Q: The target is small ribosomal subunit protein bS20 from the Patescibacteria group.

Target sequence: MPIIKSAKKALRSSKRKRIQNDLRRDAMREAIRNTKKATGNEAKAALSLAYQAIDKAAKRGIIKKNAAARKKSRLAVTIRQLTESAKK

Starting binder: PSLAEELVQDYKDTVSEVAKNGGEKDAKEVASAFTNLFKVLAKQSPKLGKELASYDFAIIFDDVIDEQ

In silico complex, binder last:
């Protein structure tokens, strides 16, 4: 009697755990997809802030305008290469 | 060089130039913008994030400042 009741409870617990794992796997795929999308927009915003910091230094005369343009161009090239690598 | 090595060199060059001509406070401002960008890029590319994690940017920053 106690053994049968315990086995029934264990079966229900195992089924619930499998359903929860399936839901987690689906939620993880959804989160990965949303993260890639949000990361793309976030990367553009972060790049813009880096450009602003470089341009601010140029406006203050801390770095020359040609140097600021070069630094921004190198960042753009590096990020473009990263984007092309991510497509693989 | 790898993309991580290029980003680290860009960080060093920019921070060095700003520290030389401005000062440590100005250099920290630019360094923060670069490291914020690197954190975001690391989320986009786990390979890049792993490579960047091998660098300690606080130590690199201090080394660049000390060279001035």
């Amino acid at each position: 009697m106690p053994i049968i009741k315990s086995a029934k409870k264990a079966l229900r617990s195992s089924k619930r755990k499998r359903i929860q794992n399936d839901l987690r796997r689906d939620a993880m795929r959804e989160a990965i997809r949303n993260t890639k999308k949000a990361t793309g927009n976030e990367a553009k915003a972060a790049l813009s802030l880096a450009y602003q910091a470089i341009d601010k230094a140029a406006k203050r005369g801390i770095i020359k305008k040609n140097a600021a343009a070069r630094k921004k161009s190198r960042l753009a090239v590096t990020i473009r290469q990263l984007t092309e690598s991510a497509k693989k | 060089p790898s993309l991580a090595e290029e980003l680290v060199q860009d960080y060093k060059d920019t921070v060095s130039e700003v520290a030389k001509n401005g000062g440590e406070k100005d250099a920290k401002e630019v360094a923060s913008a670069f490291t914020n960008l690197f954190k975001v890029l690391a989320k986009q590319s786990p390979k890049l994030g792993k490579e960047l994690a091998s660098y300690d940017f606080a130590i690199i920053f201090d080394d660049v400042i000390d060279e001035q």

A: All structures and outcomes here are a model's predictions, plausible but not verified by measurement.

Q: With the starting binder as the reference, what does the edit E17P do?

A: The mutant ranks about level, so the reference stays. In binder helix 1, E17 lies against target I63 and forms a salt bridge with target K71. Proline keeps only the I63 contact. New links, including one from the binder's D13 backbone to K71, may compensate.

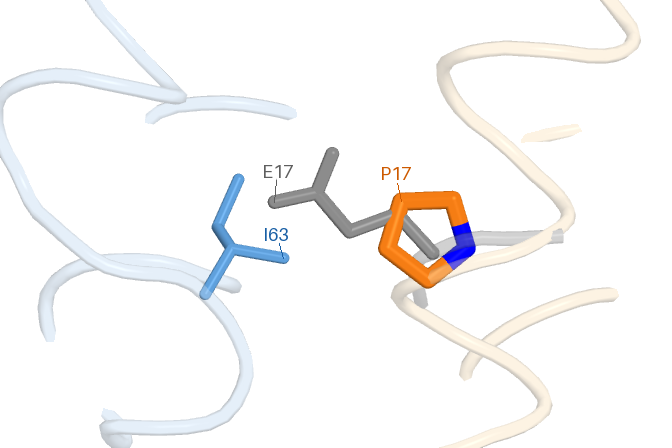
E17P beside target I63, with the old side chain gray, the new one orange and target residues blue. The close-ups each come from a single predicted structure, whose polar contacts are dashed; a bond that most other predictions lack is treated as absent in the text.

Q: What about A4V with L48I?

A: This is a predicted gain, and the mutant becomes the reference. V4 grazes target L82, which I48 in helix 3 touches as leucine did. The pose shifts: binder L7 and A33 reach target I79 and A50, while binder F34 and L41 leave target I54 and L82. The nonpolar surfaces may fit better, but neither edit can be credited alone.

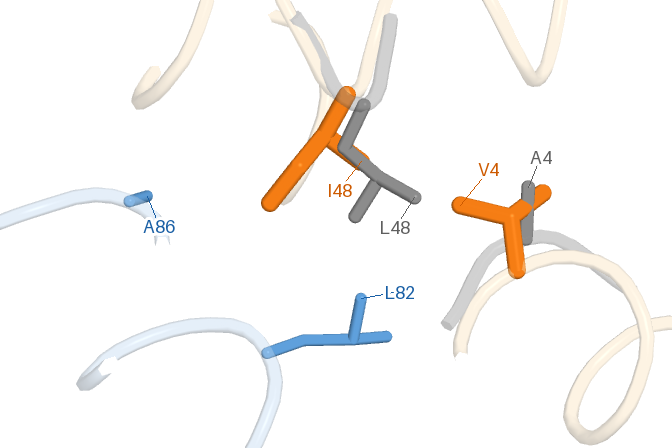
A4V and L48I with target L82 and A86.

Q: How does D10I fare?

A: It ranks higher and is carried forward. In helix 1, aspartate formed a salt bridge with target R74, whereas isoleucine rests against that residue. Binder D13 picks up the bridge, and binder F34 regains target I54. Arginine has a hydrocarbon stem, so a nonpolar neighbour probably suits it while another residue pairs with its charge.

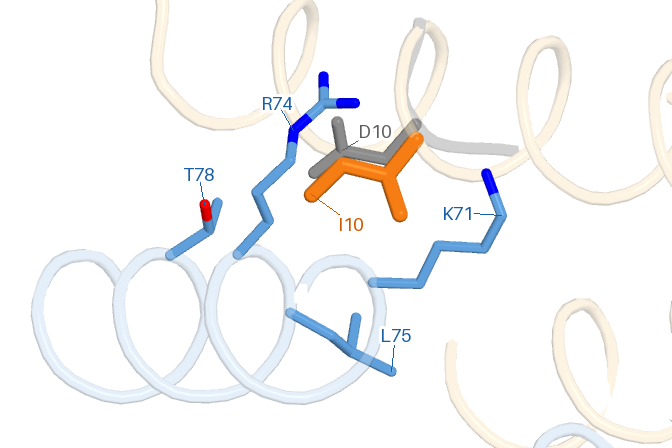
D10I among target K71, R74, L75 and T78.

Q: And I10D together with Q44S?

A: That scores below the reference and is dropped. D10 bridges to target R74 again, and binder D13 loses its bridge. In helix 2, position 44 trades faint contacts with target T39, G40 and A43 for one with A38. Undoing D10I is the likely cause, though serine may contribute.

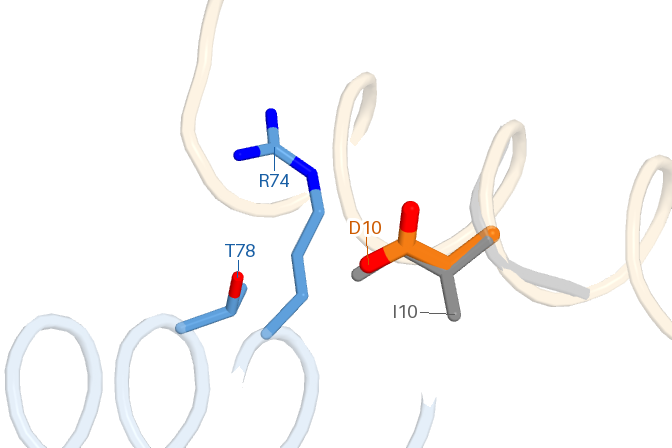
I10D beside target R74 and T78.

Q: What happens with K43H?

A: The ranking hardly moves, and K43 stays. This helix 2 lysine pairs with target E42, while histidine only brushes target T35 and A38. The salt bridge appears dispensable, as charge pairs open to water often are.

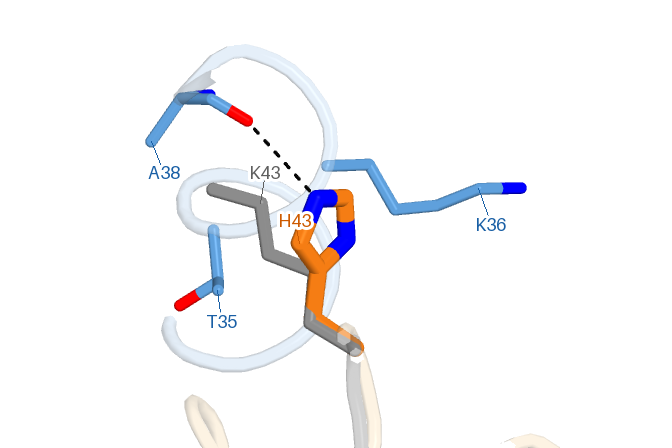
K43H with target T35, K36 and A38.

Q: How about E6R plus V64I?

A: The pair scores above the reference and replaces it. E6 contacted target T78 and paired with R74; arginine instead hydrogen-bonds to target Q81. Binder I10 also reaches target L75. Position 64, in helix 4, has no lasting target contact with either side chain. This mutant alone cannot show which edit matters.

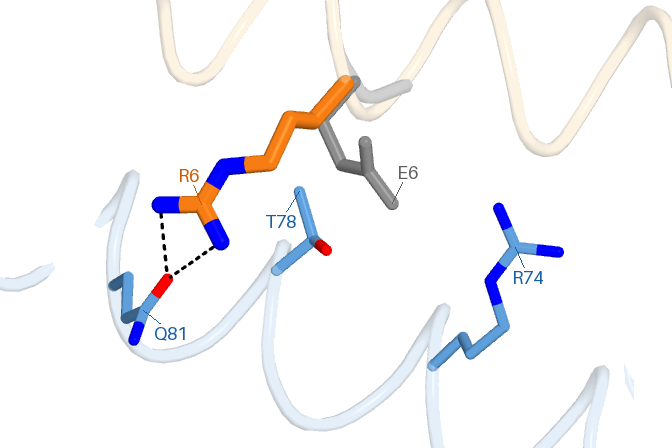
E6R near target R74, T78 and Q81.

Q: What do L7R and I10V do?

A: They bring a large predicted loss, and neither is kept. Binder L7 lay against target T78, I79 and L82, and binder I10 against target R74 and L75. The mutant cannot be placed reliably on the target. A long, charged arginine probably suits that largely nonpolar patch poorly, though the smaller valine could also cost something.

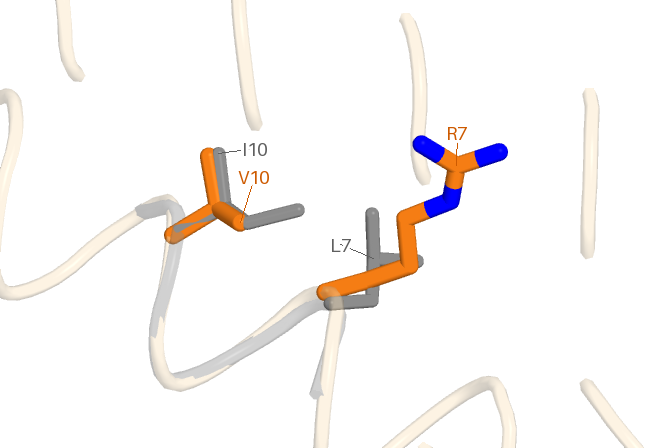
Close-up of the binder edits L7R and I10V.

Q: And E17L with L41V?

A: This mutant ranks far lower, so the reference stands. E17 contacted target I63 and K71, and L41 in helix 2 touched target I79; the new arrangement is too uncertain to read. Since position 17 tolerated proline, valine's shorter reach toward I79 is a reasonable suspect, but the edits are not separated.

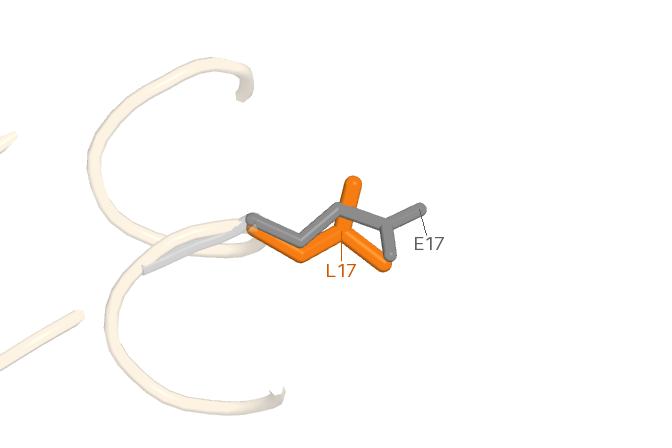
Close-up of the binder edit E17L.

Q: What does L3F change?

A: It scores about the same and is not adopted. Near the start of helix 1, leucine touches target Q81 and L82, and phenylalanine extends to S85 as well. Binder E17 meanwhile loses its packing against target K71. The larger ring seems to fit without offering a net benefit.

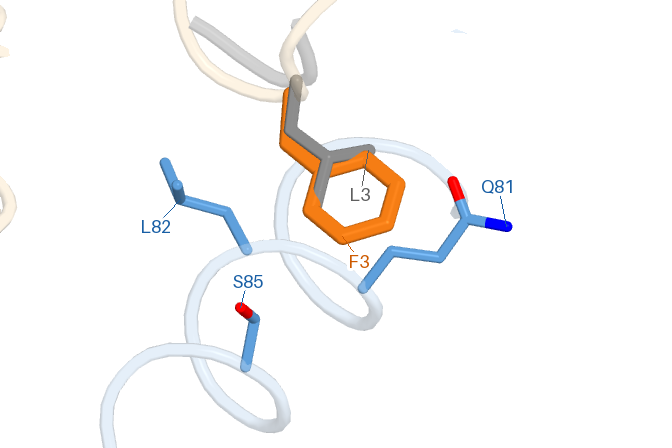
L3F alongside target Q81, L82 and S85.

Q: How do D13H and V40A fare together?

A: They score far below the reference and are discarded. D13 paired with target R74, and V40 in helix 2 sat against target E42, A43 and A46. No dependable pose emerges for the mutant. Histidine removes a negative charge and alanine removes nonpolar bulk, so either or both could be responsible.

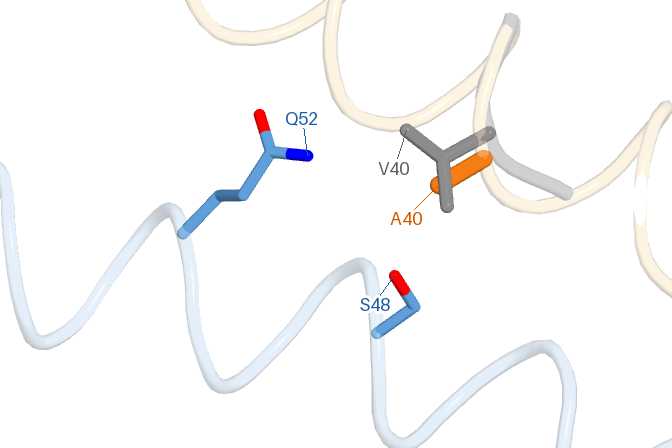
V40A with target S48 and Q52.

Q: What about T14Y and I48Y?

A: The predicted loss is large, leaving the reference unchanged. T14 touched target K71 and I48 touched target L82, but the mutant's placement is uncertain. Tyrosine is much bulkier than either residue and may crowd the interface at one or both sites.

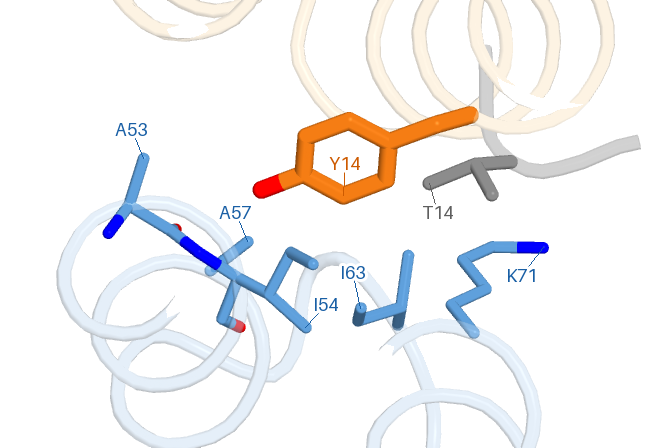
T14Y with target A53, I54, A57, I63 and K71.

Q: And R6A combined with L7P?

A: It ranks roughly even, and the reference stays. Alanine touches target T78 in place of arginine's hydrogen bond to Q81. Proline only skims target T78, I79 and L82, where leucine packed, and binder L3 loses its contacts. Binder V4, I10 and L37 gain packing, which may compensate. Proline usually disrupts helices, but might cost less this early in one.

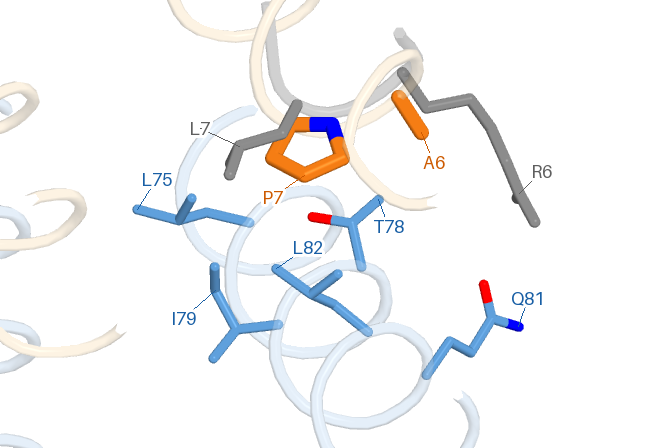
R6A and L7P facing target L75, T78, I79, Q81 and L82.

Q: What does R6E do by itself?

A: There is no clear predicted gain or loss, so R6 remains. Glutamate gives up the hydrogen bond to target Q81 and restores the R74 salt bridge and T78 contact. Because this mutant retains I64, it suggests that V64I supplied the gain seen with E6R. The contacts do not explain how.

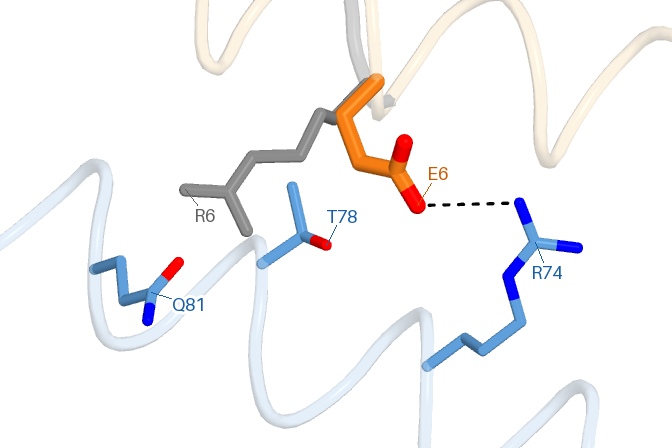
R6E near target R74, T78 and Q81.

Q: How does E17D compare?

A: It scores on a par with the reference and is not carried forward. The shorter acid loses target I63 but keeps its packing and salt bridge with K71. Proline kept only I63, so neither contact seems essential by itself.

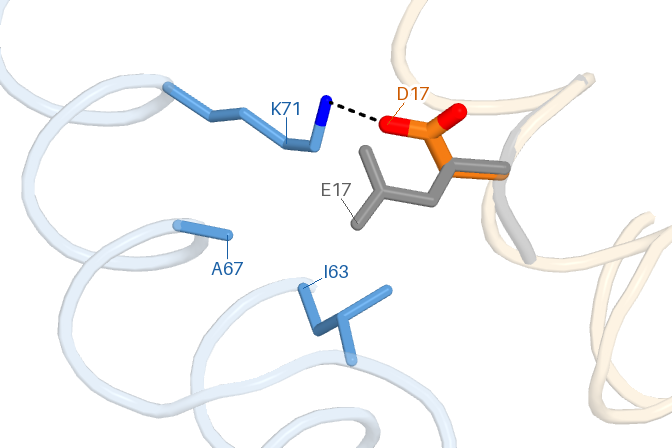
E17D beside target I63, A67 and K71.

Q: What happens with T14E and E29D?

A: The mutant ranks far lower and is set aside. E14 adds a salt bridge to threonine's contact with target K71. In helix 2, E29 paired with target K56 and R60, whereas aspartate scarcely reaches K56. The binder shifts, and its V30 and F34 leave target A53 and I54. Lost reach at 29, crowding at 14 or both may outweigh the new bridge.

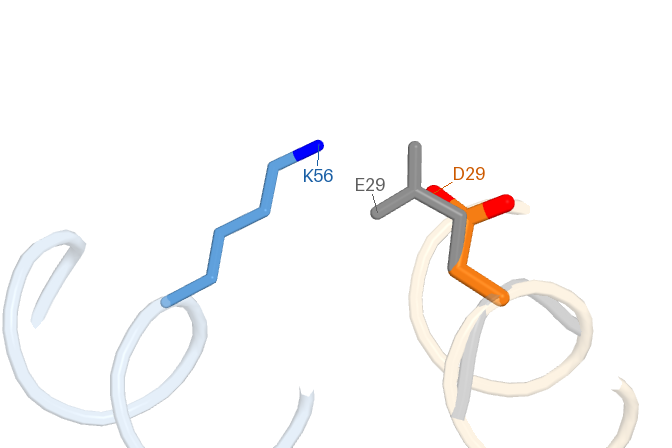
E29D beside target K56.

Q: And I10D with I59D?

A: This is a predicted loss, so neither edit is kept. Position 10 exchanges packing against target R74 and L75 for a salt bridge to R74 and a hydrogen bond to T78. Position 59 in helix 4, previously without a stable contact, pairs with target K9. The pose shifts, and binder F34 loses target I54. As before, polar links at position 10 seem a poor substitute for isoleucine, though I59D may share the blame.

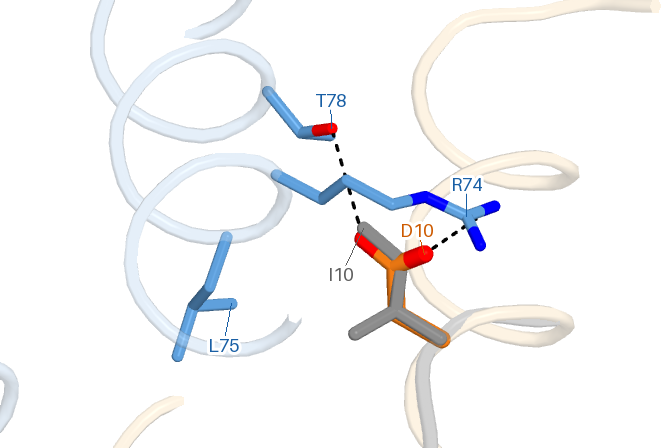
I10D with target R74, L75 and T78.

Q: Which design ranks highest overall?

A: The one carrying A4V, E6R, D10I, L48I and V64I. It ranks far above the start, and its interface is predicted with confidence.

Its sequence: PSLVERLVQIYKDTVSEVAKNGGEKDAKEVASAFTNLFKVLAKQSPKIGKELASYDFAIIFDDIIDEQ

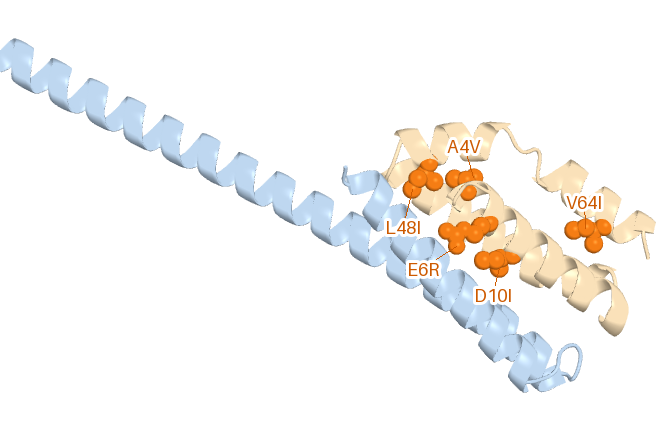
The whole final complex, with the target pale blue, the binder pale orange and side chains that differ from the start as orange spheres.

Q: What does this target want from a binder?

A: The predictions favor a nonpolar face edged with acids. Binder L3, L7, I10, L41 and I48 cover the target helix from R74 to L82, while binder V30, A33, F34, L37 and V40 line the stretch from target E42 to I54. The clearest preference is isoleucine over aspartate at binder position 10. Binder V4 and I48 are favored as a pair, and I64 appears helpful without steady target contact.

Around that face, binder D13 pairs with target R74, and binder E29 with target K56 and R60. Keeping those acids, along with the binder's small T14 and nonpolar V40 and L41, looks prudent, although the evidence comes from paired edits. Binder positions 3, 6, 17 and 43 tolerate the substitutions tried.

With the same caution about pairs, the predictions argue against arginine at binder position 7, tyrosine at 14 or 48, glutamate at 14, and shorter side chains at 29, 40 or 41. An added salt bridge does not ensure a predicted gain, particularly when nonpolar packing is lost along with it.